# Editing a helical minibinder against an SMI1/KNR4 family protein

Let's begin with the surface the binder covers. Our target, an SMI1/KNR4 family protein from Streptomycetaceae, presents a patch of strands where small and aliphatic side chains mix with acidic ones. Loops border it, some carrying phenylalanines, others cysteines and more acids.

Here is the target: MAVQLRDVDDDLLDRIIELADLPWSYRAFEDAFVRNGWHHVGAGGEPVIGWLDAWPIGGHWLELGEYPGCGDDTDAVCDHPECRTDCSIVLPFAYVTEGEIPEGWDADGGVDAYEAAWDRMARRLSARLGAPEPPGPDTEVSEFASRSVVWSRGEAWVVLLDGDDPFSYGPWRRAGIEVRPRSDGGEA

And here is the starting binder, 64 residues with two helices: HHMTDKEKAIRYVEVIIEYINEIIDILENQEDIKKAKEEVEFNIFRINVVMYLLKKLLIKMAKQ

Here is the predicted structure of the unmutated complex.
């Protein structure tokens, strides 16, 4: 079994959590990415952010969902529930793979390191965000996570997730911090 | 422009195809085997990000 850990320092963790305070508009997220140095520079000198992408930020990357916006107005906050349910920013910090697990993959080194990383991140998030939301239908925010812990902040959920590969039979599992807008009423 | 779920699904498939085409370009043009492996692996990760979003979308559509 192979485990990859990507250490998340306190500055990066704080910057990810601060995304929860933003209005969900393209402009607000572009400005935050530029301030954090998480943008690329295009041919004309313009900032570039690749939504629907794995997006490098220093020694890490973000899993960027649908771009936070609605229509052509880059300043508009997206209030449509169907648009908001596709918005997501995930910072993965630990990976484990079943497809490359050596003989004796139940050997505790890899799984233990993954679980320790999960537990440490849960404590770090609780220290910053307080007690997590109690489990319930309103906090079941990811259908594909095998487990999650959810905090409310601003107009967003901050989610500590343990998620399988989007393919049902993928060899990858990862732990990540997701920031996503709250869906009003859970309609979809 | 407010996209329907069907339009989003088509867009996600098109983005995945773009990343597959990037893999093909790397395999055709990159002579450094270690760098080619790293770049291919990164593009597979990009595909997985979008495939996850597509799977969520299709499940949402199936519930409607």
């Amino acid at each position: 079994m192979a485990v990859q850990l990507r250490d998340v320092d306190d500055d990066l963790l704080d910057r990810i959590i601060e995304l929860a305070d933003l209005p969900w508009s393209y402009r607000a997220f572009e400005d935050a990415f530029v301030r954090n140095g998480w943008h690329h520079v295009g041919a004309g000198g313009e900032p570039v952010i690749g939504w629907l992408d794995a997006w490098p930020i220093g020694g890490h990357w973000l899993e960027l969902g649908e771009y936070p916006g609605c229509g052509d107005d880059t300043d508009a906050v997206c209030d449509h529930p169907e648009c908001r349910t596709d918005c997501s920013i995930v910072l993965p910090f630990a990976y484990v793979t079943e497809g490359e697990i050596p003989e004796g993959w139940d050997a505790d080194g890899g799984v233990d390191a993954y679980e320790a990383a999960w537990d440490r991140m849960a404590r770090r998030l609780s220290a910053r965000l307080g007690a997590p939301e109690p489990p319930g239908p309103d906090t079941e925010v990811s259908e594909f996570a095998s487990r999650s812990v959810v905090w409310s902040r601003g107009e967003a959920w901050v989610v500590l997730l343990d998620g399988d590969d989007p393919f049902s039979y993928g060899p990858w599992r990862r732990a990540g911090i997701e920031v996503r807008p709250r869906s009003d009423g859970g309609e979809a | 422009h407010h996209m329907t779920d069907k339009e989003k699904a088509i867009r996600y498939v098109e983005v995945i195809i773009e990343y597959i085409n990037e893999i093909i370009d790397i395999l055709e043009n990159q002579e450094d085997i270690k760098k080619a492996k790293e770049e291919v692996e990164f593009n597979i990760f990009r595909i997985n990000v979008v495939m996850y979003l597509l799977k969520k979308l299709l499940i949402k559509m199936a519930k409607q």

Every effect we discuss, like every structure, comes from computation rather than measurement. Each step edits the best design so far, which we call the parent sequence.

## 1. F42L/F45H/R46Y/N48M

We start on the binder's second helix. F42 and F45 cover the target's A54, R46 forms a salt bridge with target D53, and N48 rests against target F167.

The variant is a poorer predicted binder, and we keep the parent sequence. Its placement is uncertain, though losing aromatic surface and a salt bridge could explain the drop.

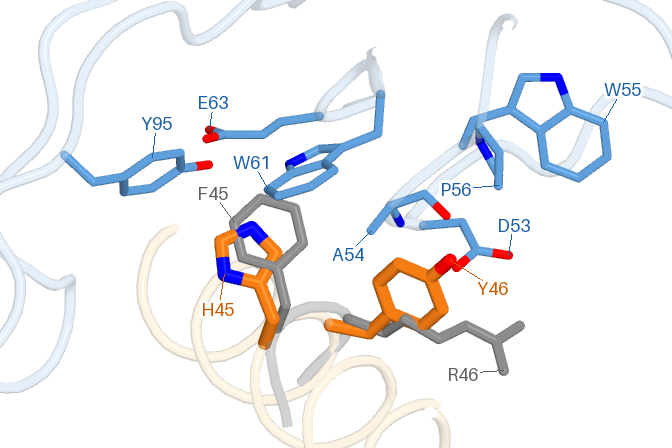
F45H and R46Y are laid onto the earlier pose near target D53, A54 and W61, with old side chains gray, new ones orange and target residues blue. These views use one predicted model apiece and draw its polar contacts as dashes; only those that persist from model to model count as bonds in the text.

## 2. L53I/Q64Y

The binder's L53 lies against the target's L52 and G65, while its terminal Q64 has no lasting partner.

These edits are predicted to diminish binding, and no reliable pose emerges. Perhaps isoleucine, which branches close to the backbone, fits this helical position less comfortably.

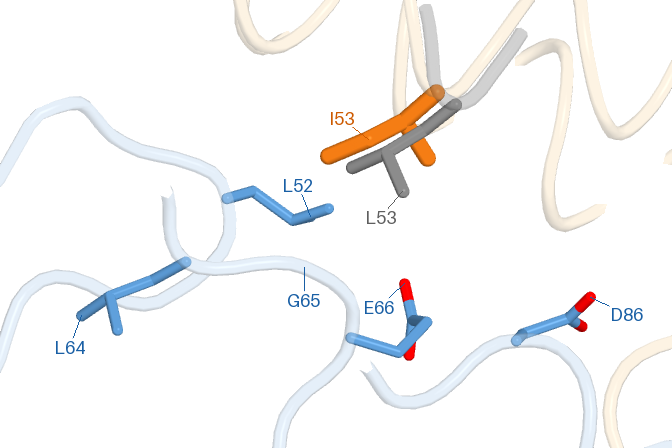
L53I is shown beside target L52, L64 and G65.

## 3. H1R/F42S

At the binder's tip, H1 grazes target G71. Binder F42 covers the target's A54 and P56.

We get a poorer predicted binder, with no dependable placement. Serine is small and polar, so it plausibly leaves that hydrophobic patch bare.

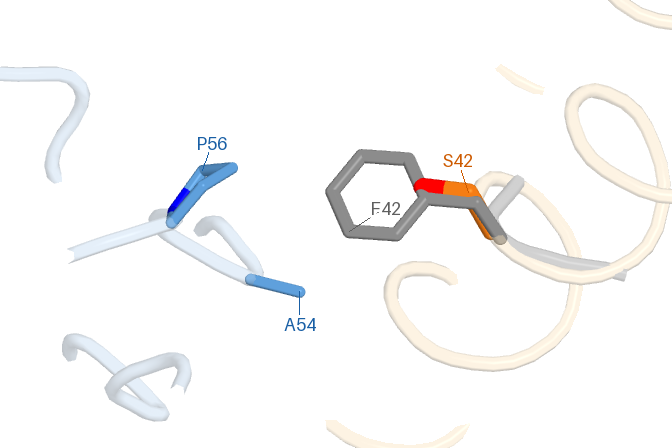
F42S is laid onto the earlier pose beside target A54 and P56.

## 4. Y19F/L53Y

Binder Y19 hydrogen bonds to the target's D53 and L52 backbone. Binder L53, remember, meets target L52 and G65.

This pair is predicted to boost binding greatly, and both edits enter the parent sequence. The new Y53 lies along target E63, L64 and G65, hydrogen bonding to the E63 backbone and to target S88. Binder F19 makes only glancing contact. Tyrosine's combination of a broad ring and a polar tip probably suits this site, though the edits are not tested separately.

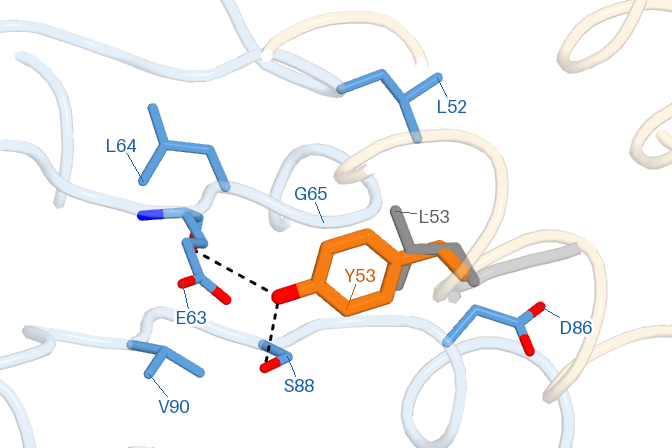
L53Y appears among target E63, L64, G65 and S88.

## 5. H1T/R11H/V49R/K56E

Binder H1 is now free of steady contact, and V49 sits against target D53, A54 and E63. The binder's R11 and K56 form salt bridges with target E66 and E178, respectively.

The result is a far poorer predicted binder, whose pose is unresolved. Arginine may be too bulky for valine's place despite the nearby acids, and both salt bridges are probably lost.

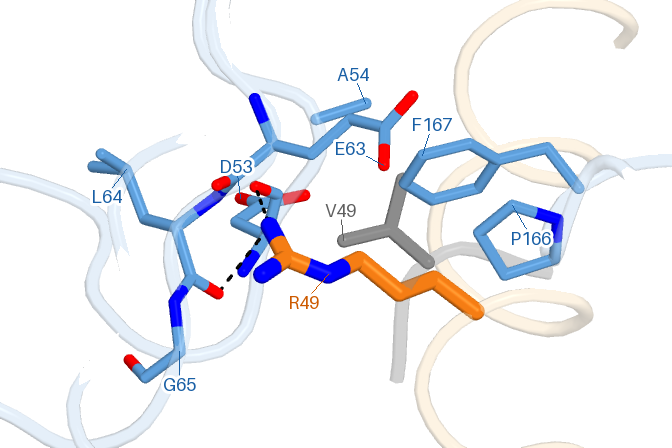
V49R is drawn with target D53, A54 and E63.

## 6. H1K/M3K/F45H/V50A

Neither H1 nor M3 of the binder holds the target steadily. Its F45 meets target A54 and W61, and its V50 brushes target L52 and D53.

This is a better predicted binder, so all four edits carry forward. Binder K3 forms a salt bridge with target E66 and hydrogen bonds to the backbone of target Y67 and G69. Binder H45 meets target W172, while the other two new residues hardly engage. A lysine reaching an acid and backbone carbonyls is an attractive explanation, but we cannot assign the gain to one edit.

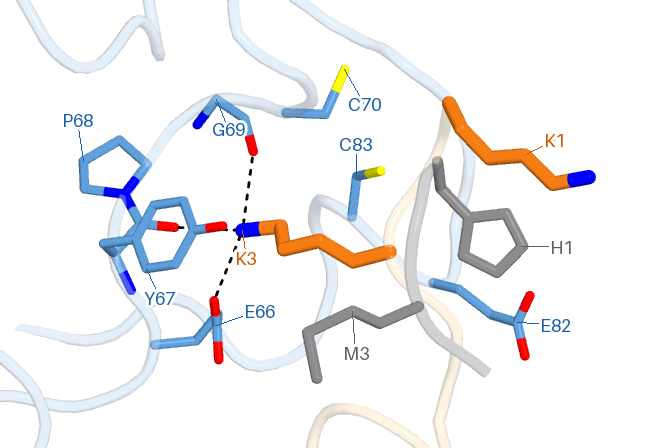
M3K and H1K are shown with target E66, Y67, G69 and C70.

## 7. I17E/N21D

Both I17 and N21 sit on the binder's first helix, without steady target contact.

Together the edits are predicted to boost binding, and they join the parent sequence. Neither new acid engages the target, so direct contacts do not explain this. Elsewhere, binder K3 and K8 gain hydrogen bonds to the backbone of target C83 and T85, and binder Y12 gains one to target D86, which loses its salt bridge with K8. The effect may be indirect.

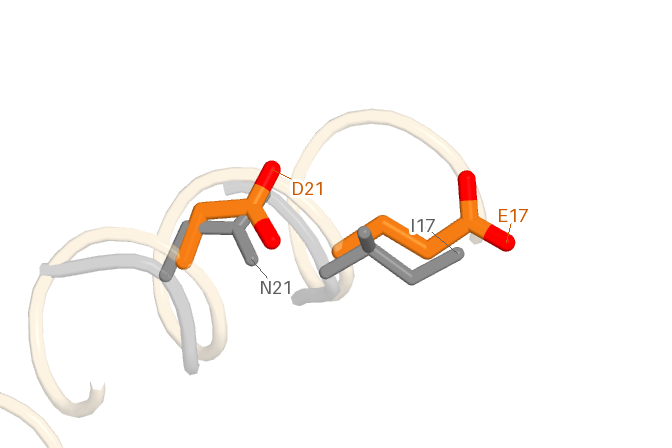
I17E and N21D are shown with no target residue close enough to draw.

## 8. K1V/H2D/K3I/K8F

Back at the binder's N-terminus, K1 skims target C70 and H2 nestles against target C70, H80 and C83. Binder K3 and K8 both meet target E66 and hydrogen bond to the target's backbone.

Predicted binding diminishes sharply, leaving no trustworthy pose. Hydrophobic side chains cannot replace those hydrogen bonds, and the added aspartate may be repelled by this acidic region.

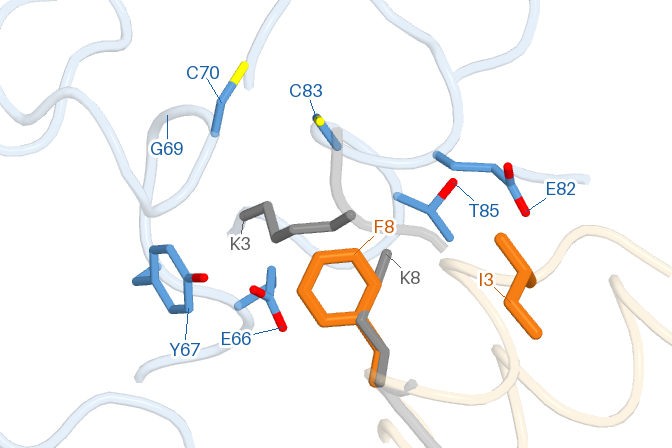
K3I and K8F are laid onto the earlier pose near target E66, E82, C83 and T85.

## 9. H2Q/Y53L

Binder H2 touches target H80 and two nearby cysteines. Binder Y53 covers target L52, L64 and G65 and hydrogen bonds to target S88.

Here we have a far poorer predicted binder, and its position is uncertain. Leucine has no hydroxyl to offer S88, which may matter, as may the missing histidine ring.

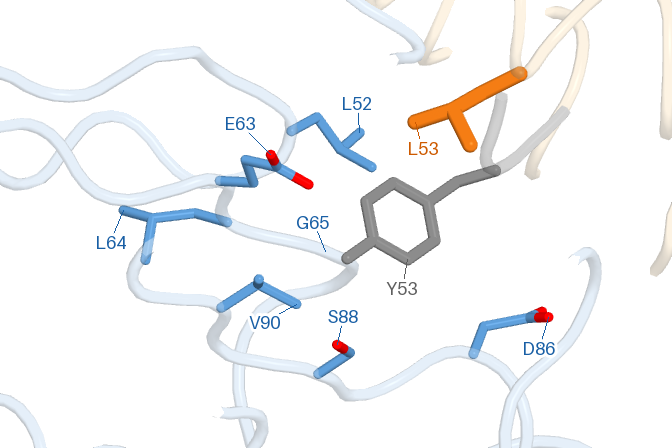
Y53L is drawn beside target L64, G65 and S88.

## 10. Y12R/Y53L

On the binder's first helix, Y12 leans on target L52 and hydrogen bonds to target E66 and D86. Binder Y53 also touches L52 and D86, besides bonding to target S88.

The edits are predicted to diminish binding greatly. The new R12 keeps the L52 contact and forms a salt bridge with target E66, while binder L53 reaches only target L52 and G65. Apparently a new charge pair does not make up for two tyrosines.

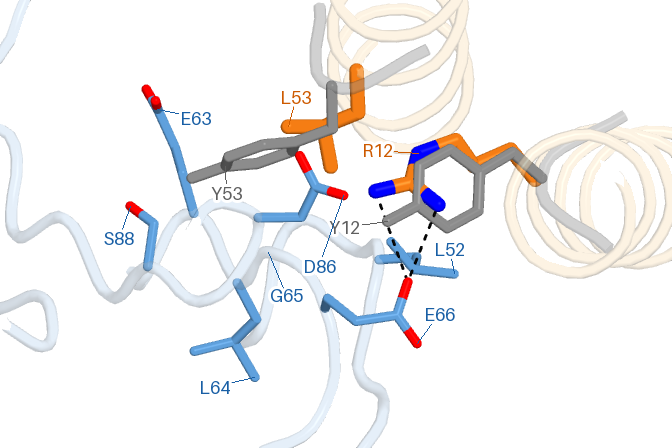
Y53L and Y12R appear with target L52, E66, D86 and S88.

## 11. Y12K/H45F

Binder Y12 links the target's E66 and D86, and binder H45 now rests against target A54, W61 and F167.

A far poorer predicted binder results. The new K12 pairs with target E66, and the new F45 keeps histidine's neighbors. However, the pose shifts, and binder K3 loses its salt bridge to E66. The two lysines might compete for one acid, although H45F could contribute too.

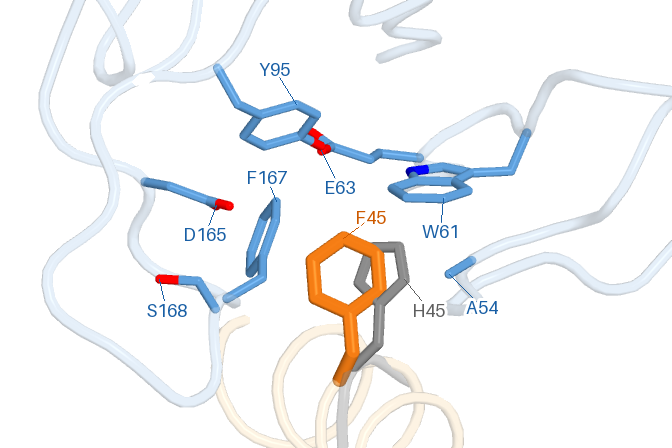
H45F is shown among target A54, W61 and F167.

## 12. Y12R/K34N/R46Q/N48Y

Binder Y12 bonds to target E66 and D86, and binder R46 pairs with target D53. The binder's N48 hydrogen bonds to the backbone of target P166 and F167, while its K34 has no steady partner.

This combination is predicted to diminish binding steeply. We have no reliable pose to inspect, but disturbing polar contacts on both helices is a likely cause.

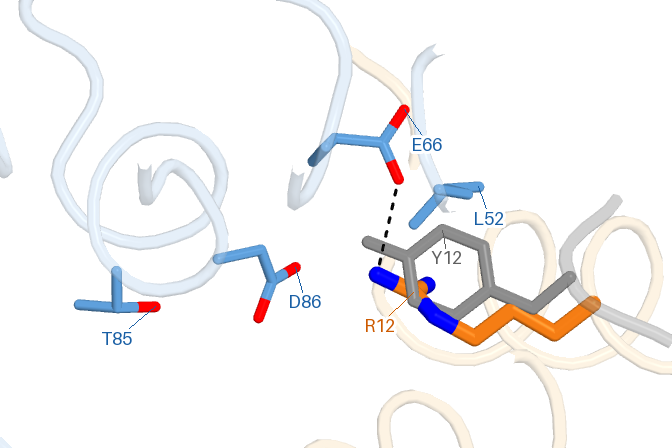
Y12R is drawn near target L52, E66 and D86.

## 13. F42Y/V49F

Binder F42 covers target A54 and P56, and binder V49 fits among target D53, A54, E63 and P166.

The variant is a poorer predicted binder. Its F49 spreads onto target L52, L64 and F167, but its Y42 only skims the surface, and its R46 and N48 lose some packing. The larger ring at position 49 may hold the helix away from its other partners.

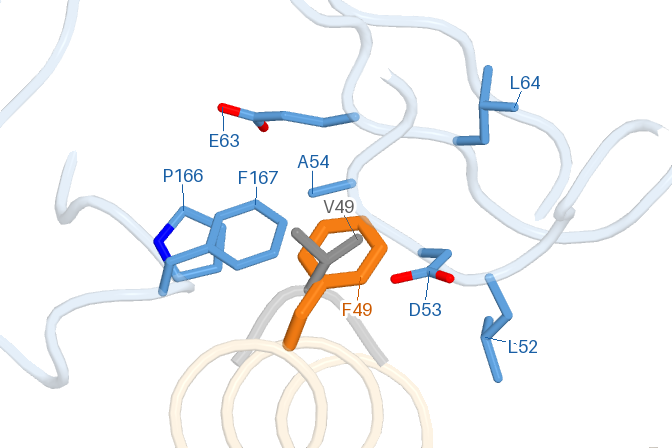
V49F appears among target D53, E63, P166 and F167.

## 14. K1H/K3M/H45R/Y53L

Binder K1 grazes target C70, and binder K3 holds target E66 and nearby backbone. On the binder's second helix, H45 meets target W61 and F167, and Y53 bonds to target S88.

Binding is predicted to diminish greatly, and the pose is undetermined. Methionine and leucine cannot make the old side-chain hydrogen bonds, which probably contributes.

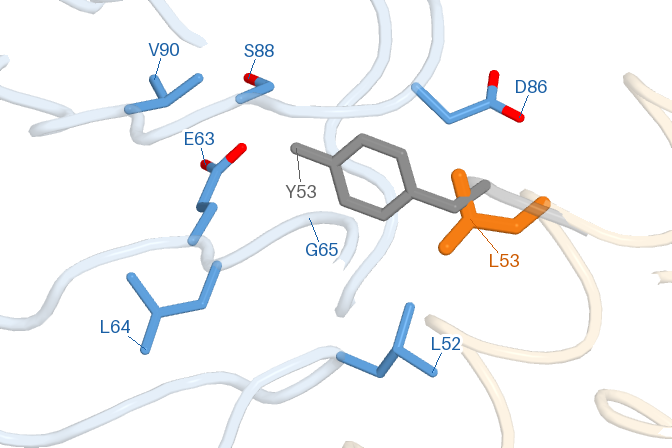
Y53L is shown with target L52, G65 and S88.

## 15. H45F/Y53L

These edits restore two starting residues. Binder H45 touches target A54, W61 and F167, while binder Y53 spans from target L52 to S88.

This is a far poorer predicted binder. The restored F45 keeps the same partners, but binder L53 loses target L64, D86 and S88, and binder K3, K8 and Y12 lose hydrogen bonds. The contacts point toward the missing tyrosine, though Y53L is never tested alone.

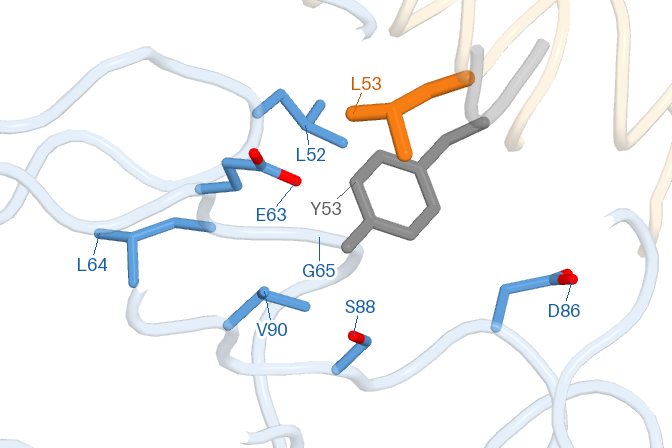
Y53L is drawn near target L64, D86 and S88.

## What this target wants

The best design comes from step 7 and is a far better predicted binder than the start. It carries H1K/M3K/I17E/Y19F/N21D/F45H/V50A/L53Y.

Here is its sequence: KHKTDKEKAIRYVEVIEEFIDEIIDILENQEDIKKAKEEVEFNIHRINVAMYYLKKLLIKMAKQ

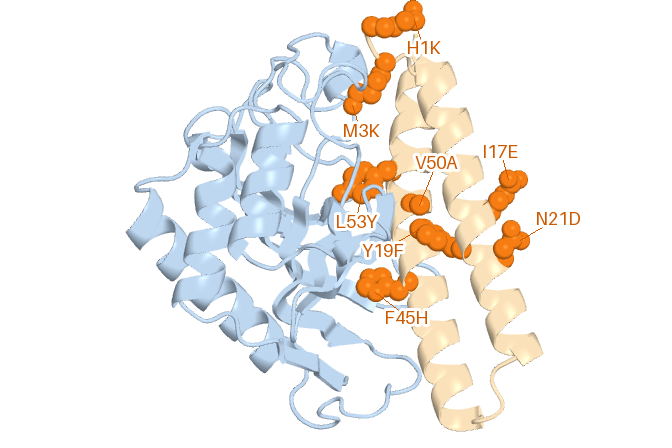
The final complex shows the target in pale blue and the binder in pale orange, with side chains that differ from the start as orange spheres.

So what do the predictions favor? Because the edits come in groups, our answers are inferences. The strongest case is for tyrosine at binder position 53, covering the strand and reaching target S88. Tyrosine at binder position 12 likewise combines packing with hydrogen bonds. At the binder's N-terminal end, the predictions favor H2 for packing, and K3, K8 and R11 for the target's acids and exposed backbone.

Along the binder's second helix, they favor a hydrophobic F42, histidine at 45, a positive R46 opposite target D53, a backbone-binding N48 and a compact V49. Acids at binder positions 17 and 21 appear helpful without contacting the target.

They disfavor variants with leucine or isoleucine at binder position 53, a positive charge at 12, bulk at 49, or hydrophobic replacements for the N-terminal lysines. On this surface, the better predicted binders pair close packing with well-placed hydrogen bonds.